# A nanobody interface with a FeoA-like protein

The target is the ferrous iron transporter FeoA-like domain-containing protein.

Target sequence: MQTLREAKCGQTVTVVKITGEGATKRRIMDMGITKGTQIYIRKVAPLGDPVEVTVRGYELSIRKADAEIILVE

Starting nanobody, numbered sequentially along its chain: EVQLVESGGGLVQPGGSLRLSCAASGRTNRLPIMAWYRQAPGKGRELVAGILFTGSTNYADSVKGRFTISRDNAKNTLYLQMNSLRPEDTAVYYCAAARKVYGGDEGDSEADYDYWGQGTLVTVSS

Predicted starting complex, target first:
Amino acid sequence: MQTLREAKCGQTVTVVKITGEGATKRRIMDMGITKGTQIYIRKVAPLGDPVEVTVRGYELSIRKADAEIILVE
Amino acid sequence: EVQLVESGGGLVQPGGSLRLSCAASGRTNRLPIMAWYRQAPGKGRELVAGILFTGSTNYADSVKGRFTISRDNAKNTLYLQMNSLRPEDTAVYYCAAARKVYGGDEGDSEADYDYWGQGTLVTVSS
């Protein structure tokens, strides 16, 4: 089990848990990222920030801070 | 390759209502976020409301409880229902859309939007 930030380009991972506090967790969930969601890692910027992903066919750009609190398998 | 056309603006008395529409045409698939912005004379453009593909919405504090954003994905149309209008709501209202959602923001920065309409004027005056 790892964070979304640690996932590698070309992988598809599944969300296990979001460990952030209230408002941050809600913001992540509003983007469609919830337990069981599949996330495809499209690209990771040179410094690991942002992580470019596809969720349900939509492109999202996820900042390092958010990616670090999304646990995936 | 996406064109946005706003309609529904006009002159209305304080306390009145208007409903703005934004018709999207062209390559309208995969627009994960759409928003309404407004620009009053002599001021910068500000976010009014945004809506994500999930249906999640956000509103500027100045319009909460009075304005409702919605979208009809089948018709590729964005709406803004404006109730209890005040003179300070006078502005040109712009429809905006983007191909990508950035960093959990609900479109707070106008630089995050790829497509913009020409605007529709709303004047709230006695």

Every structure and every effect on binding described here comes from computation, not from experiment.

## CDR3 and the neighboring CDR2 loop

Round 1 makes D105Y in CDR3, where Asp105 only grazes the target's Arg27. The variant's predicted affinity rises above that of the starting design, and it becomes the incumbent. Tyr105 also only grazes Arg27, so its direct contacts do not explain the gain.

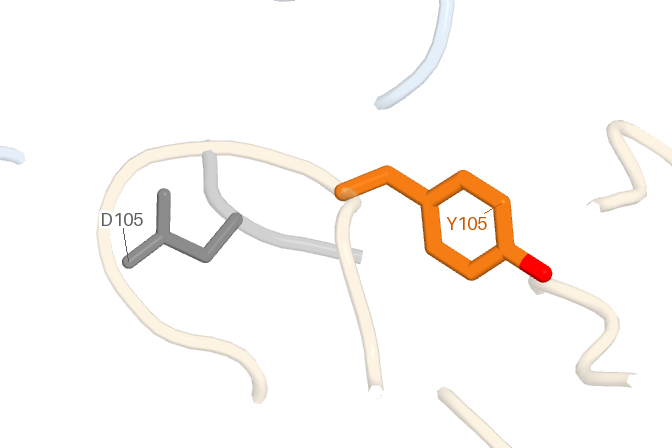
D105Y, with the old side chain gray and the new one orange; target residues, blue in close-ups, are here too distant to be drawn. In every panel, a dashed line is a polar contact in that particular model; the text counts only contacts that most of the models share.

Round 2 tries T54R in CDR2. Thr54 hydrogen-bonds to the backbone of target Asp30 and rests against that residue and Met31. Set against the incumbent, the variant's predicted affinity comes out far behind. The model finds no reliable placement for this nanobody, perhaps because arginine is too long for a site so near the target's helix.

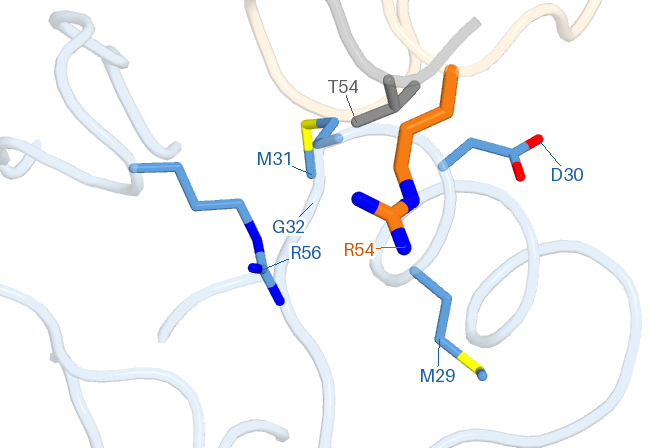
T54R, with target Asp30, Met31 and Arg56.

Round 3 combines V101A+G103L in CDR3. Val101 forms backbone hydrogen bonds with target Glu59 and Ser61, and Gly103 with Ser61, pairing the loop with a target strand. The predicted effect is that binding gets much stronger, and both substitutions are carried forward. Ala101 keeps the pairing and touches target Met31 and Tyr58. Leu103 nestles among target Arg27, Ile28, Ile62 and Asp66 and adds a backbone bond to Arg63. Leucine probably fills a partly hydrophobic hollow that glycine leaves empty, though this round cannot divide the credit.

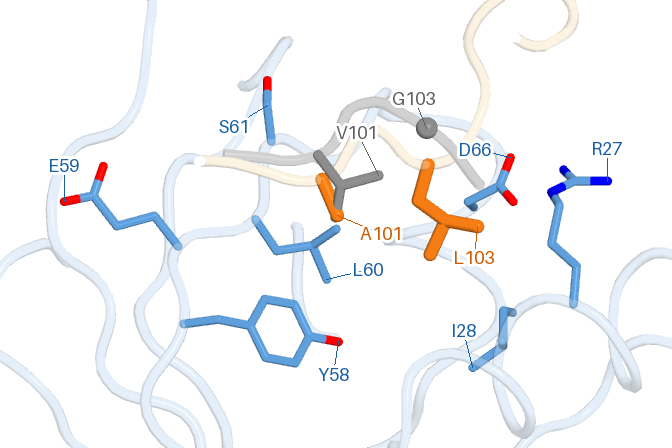
V101A+G103L, with target Arg27, Ile28, Tyr58 through Ser61, and Asp66.

Round 4 tests T54S+A101F+L103D, changing the threonine bonded to target Asp30, the alanine beside target Met31 and Tyr58, and the leucine in the hollow. Placed in the incumbent, these substitutions shift predicted binding very unfavorably. Ser54 loses the hydrogen bond, while Phe101 spreads across target Asp30, Met31, Tyr58 and Leu60. Asp103 gains a salt bridge to target Arg27 but lies near Asp66. Repulsion, crowding and the lost bond may all contribute.

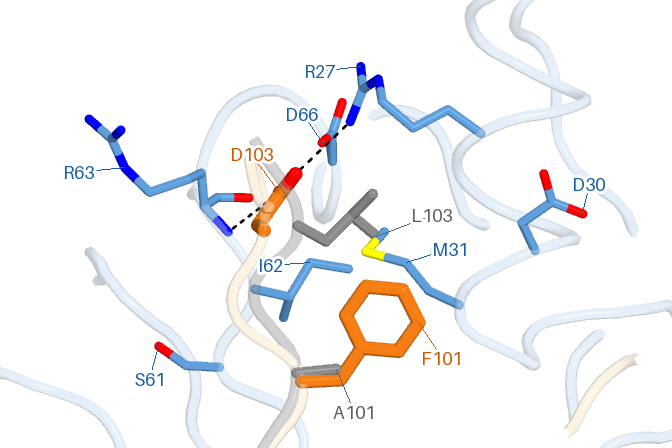
A101F+L103D, with target Arg27, Asp30, Met31 and Asp66.

Round 5 brings L52M+K100H+L103E. Leu52 touches target Asp30, Lys100 forms a salt bridge with target Glu52, and Leu103 occupies the hollow. Against the incumbent, the variant loses heavily on predicted affinity. Met52 meets target Met31 instead, His100 lacks the salt bridge, and Glu103 gives up the backbone bond to target Ser61. An acid again sits near target Asp66, a plausible cost that cannot be separated from the others.

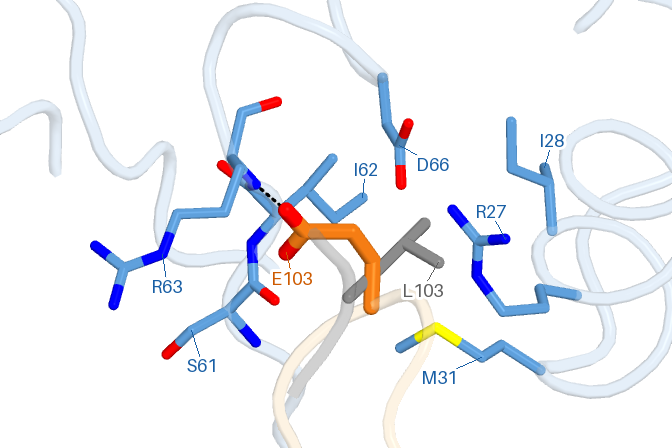
L103E, with target Arg27, Ile62, Arg63 and Asp66.

Round 6 makes S56T+A101R+Y105H. Ser56 hydrogen-bonds to target Asp30, and Ala101 touches target Met31 and Tyr58. In this incumbent, Tyr105 hydrogen-bonds to target Ser61 and leans on Arg63. The modelled interface binds much worse. Thr56 loses its hydrogen bond, His105 has no lasting contact, and Arg101 keeps the strand pairing but trades target Tyr58 for Leu60. A charge among nonpolar groups and the loss of the tyrosine's contacts are both possible causes.

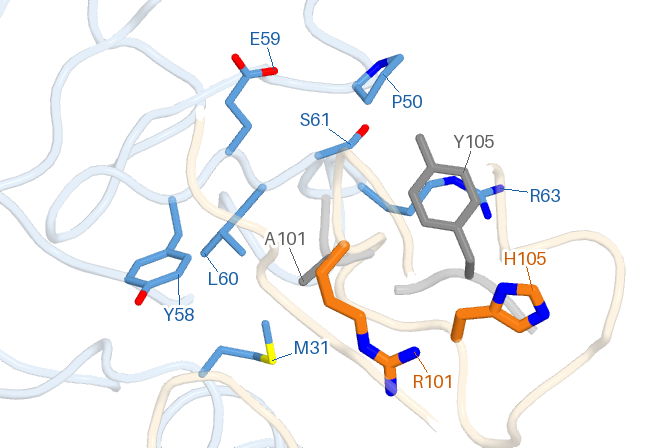
A101R+Y105H, with target Met31, Leu60, Ser61 and Arg63.

## CDR2 against the target's helix

Round 7 tries T54I alone, at the threonine bonded to the backbone of target Asp30. The variant's predicted affinity sinks below the incumbent's. Ile54 lies against target Asp30 and Met31 but has no hydroxyl. Since both side chains are beta-branched, the missing hydrogen bond is the likeliest explanation.

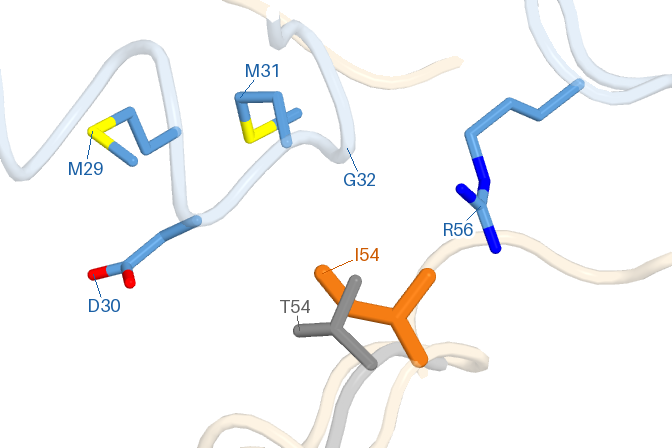
T54I, with target Met29 through Gly32, and Arg56.

Round 8 pairs F53G+S56T. Phe53 contacts target Met31, Arg56 and Tyr58, while Ser56 bonds to target Asp30. The variant's computed affinity comes out far behind the incumbent's. Thr56 keeps the hydrogen bond this time, whereas Gly53 makes no lasting contact, which suggests that removing the ring is the larger cost.

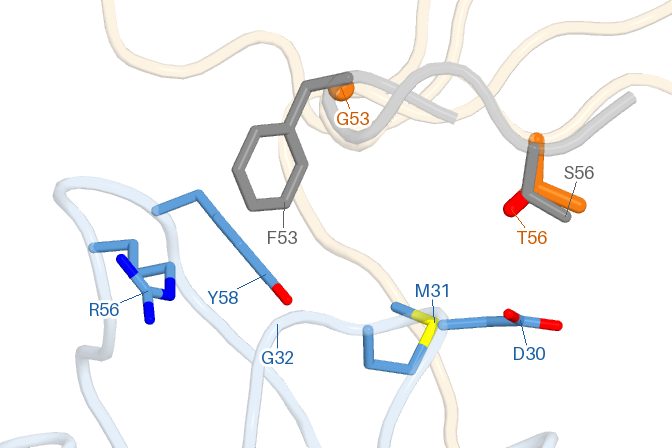
F53G+S56T, with target Asp30, Met31, Arg56 and Tyr58.

## CDR3 along the target's strand

Round 9 makes G104H. Gly104 only brushes target Arg27, Arg63 and Asp66. The expected effect is that binding gets weaker. His104 rests on target Arg63, and new hydrogen bonds form elsewhere, but Leu103 loses its backbone bond to Arg63 and Tyr105 its bond to target Ser61. Glycine may allow a loop shape that a side chain disturbs.

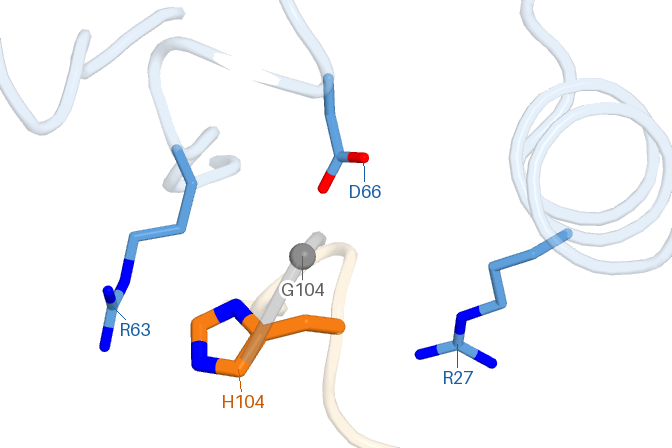
G104H, with target Arg27, Arg63 and Asp66.

Round 10 tests L103G, removing the side chain that touches target Arg27, Ile28, Ile62 and Asp66. Placed in the incumbent, it shifts modelled binding very unfavorably. Gly103 retains only the backbone bond to target Ser61. Because Ala101 is still present, this round isolates the leucine as a major contributor, probably through both its fit in the hollow and its extra backbone bond.

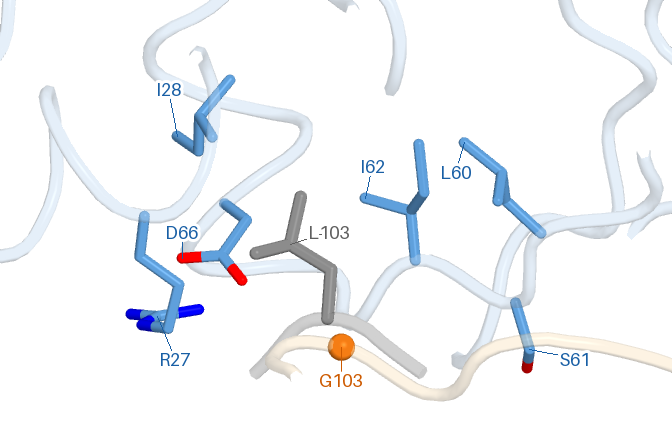
L103G, with target Arg27, Ile28, Ser61, Ile62 and Asp66.

Round 11 tries Y102T, where Tyr102 lies against target Ser61. The variant loses to the incumbent on predicted affinity by a wide margin. Thr102 still touches Ser61, and the small shifts elsewhere do not clearly explain so large a loss.

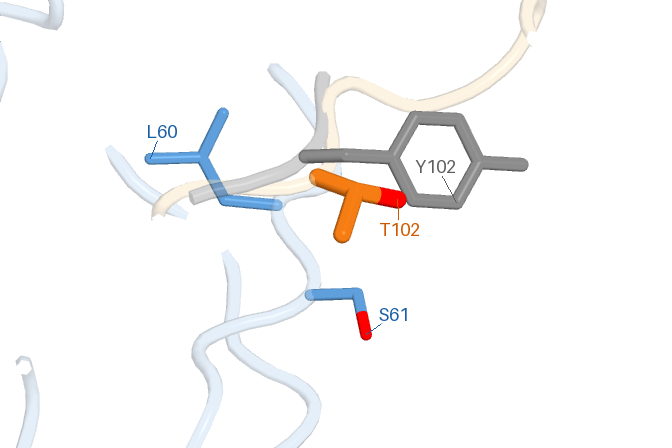
Y102T, with target Leu60 and Ser61.

## The loops around target Tyr58 and Met31

Round 12 combines R30N+P32A+S56A. In CDR1, Arg30 bonds to the backbones of target Arg56 and Gly57, close to Arg56's positive charge, and Pro32 touches target Tyr58. The binder's Ser56 bonds to target Asp30. The modelled interface binds better, and all three substitutions enter the incumbent. Asn30 only skims target Gly57 and Tyr58, Ala32 keeps the Tyr58 contact, and Ala56 touches target Asp30 without a hydrogen bond. Relief of charge repulsion may outweigh the lost bonds, though no substitution is tested alone.

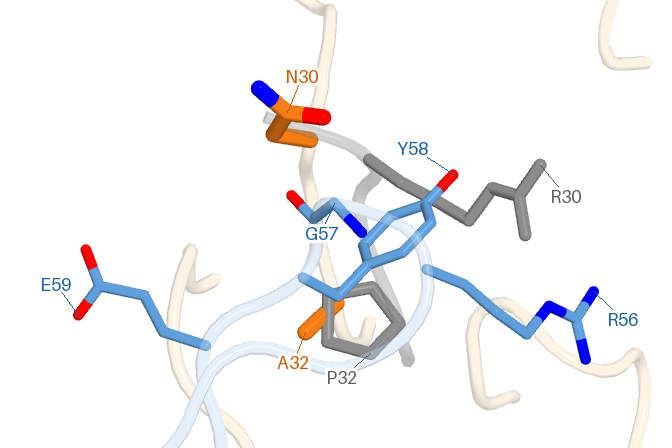
R30N+P32A, with target Arg56 through Glu59.

Round 13 makes N30S+A101L+G104E. Asn30 is scarcely engaged, Ala101 touches target Met31, and the backbone of Gly104 now bonds to target Asp66. Predicted affinity sinks far below the incumbent's. Ser30 bonds to the backbone of target Gly57, Leu101 reaches no new partner, and Glu104 touches target Arg63 without the Asp66 bond. Leu103 also loses its close fit against target Arg27, although its backbone now bonds there. Added bulk on either side may displace the leucine.

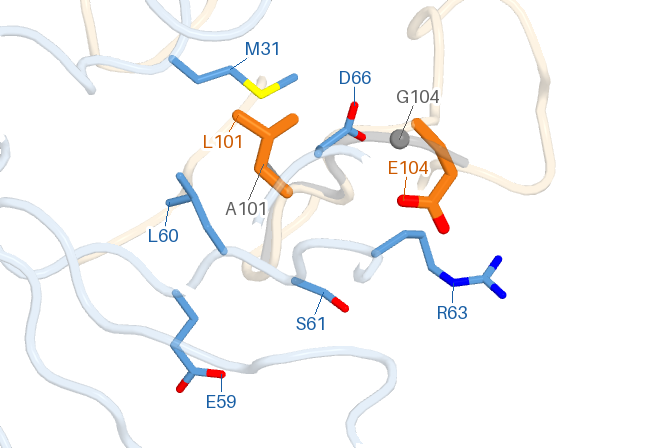
A101L+G104E, with target Met31, Ser61, Arg63 and Asp66.

Round 14 tests I33V+F53I+R99V. Ile33 has no lasting target contact, Phe53 touches target Met31, Arg56 and Tyr58, and Arg99 grazes target Glu59. Predicted affinity comes out about even with the incumbent, which stays. Both valines remain peripheral, and Ile53 keeps only the Tyr58 contact. A smaller hydrophobic residue may suffice here, unless the valines compensate.

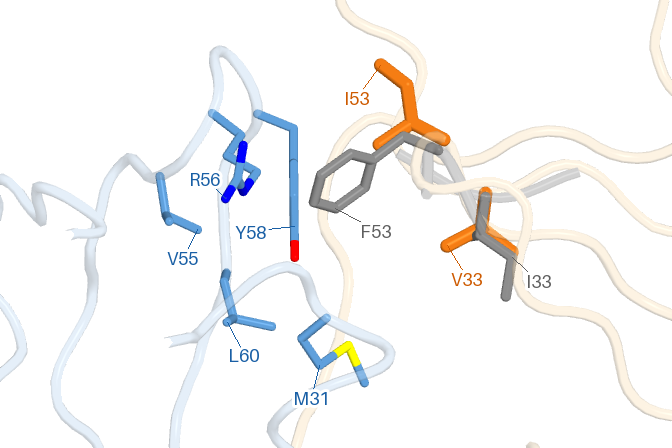
I33V+F53I, with target Met31, Arg56 and Tyr58.

Round 15 pairs F53D+G104I, replacing that same ring and the glycine bonded to target Asp66. The predicted effect is that binding gets much weaker. No dependable bound arrangement emerges. Aspartate plausibly suits the largely nonpolar patch poorly, and isoleucine may strain CDR3.

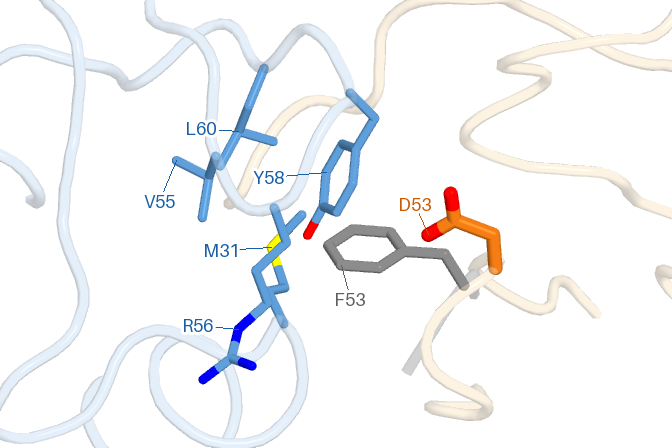
F53D, with target Met31, Val55, Arg56, Tyr58 and Leu60.

Round 16 tries L103Y, where Leu103 contacts target Arg27, Ile28, Met31, Ile62 and Asp66. In the incumbent, it shifts computed binding very unfavorably. Tyr103 retains Arg27 and Met31 but loses both isoleucines, Asp66 and the backbone bond to target Arg63. The ring is probably too large for the hollow.

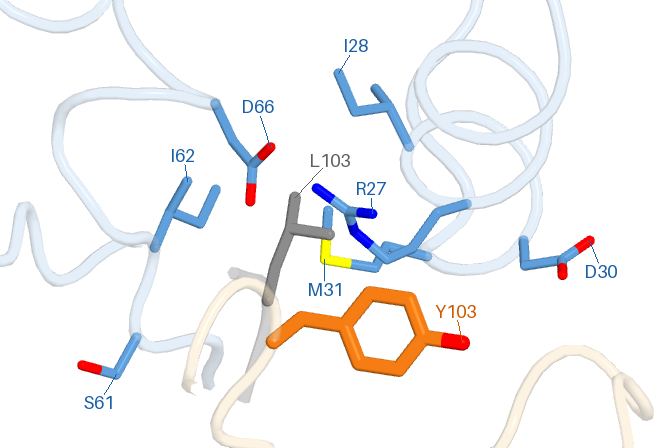
L103Y, with target Arg27, Ile28, Met31, Ile62 and Asp66.

## The interface as a whole

The best design is the round 12 variant, R30N+P32A+S56A+V101A+G103L+D105Y, which is predicted to bind far better than the start and has a confidently modelled interface.

Final sequence: EVQLVESGGGLVQPGGSLRLSCAASGRTNNLAIMAWYRQAPGKGRELVAGILFTGATNYADSVKGRFTISRDNAKNTLYLQMNSLRPEDTAVYYCAAARKAYLGYEGDSEADYDYWGQGTLVTVSS

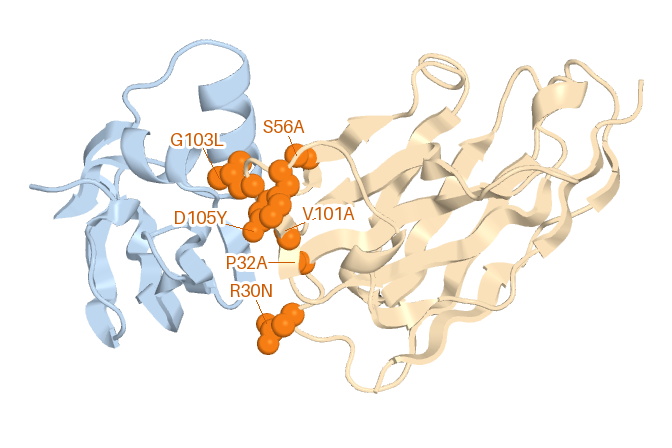
The final complex, with the target pale blue, the binder pale orange and side chains that differ from the start as orange spheres.

The predictions favor a CDR3 whose backbone pairs with target Glu59, Ser61 and Arg63, setting Leu103 into the hollow by target Ile28 and Ile62. Around it, they favor a small Ala101, a flexible Gly104, tyrosines at 102 and 105, and Lys100 facing target Glu52, although positions 100 and 101 are tested only in combinations. In CDR2, they favor Thr54 bonded to the backbone of target Asp30 and a hydrophobic residue at 53 against target Tyr58. CDR1 appears to need only light contact.

The choices the predictions discourage are glycine or tyrosine at binder position 103, arginine or isoleucine at 54, threonine at 102 and histidine at 104. On the weaker evidence of combined substitutions, they also discourage acids at 103, bulky residues at 101, and glycine or aspartate at 53.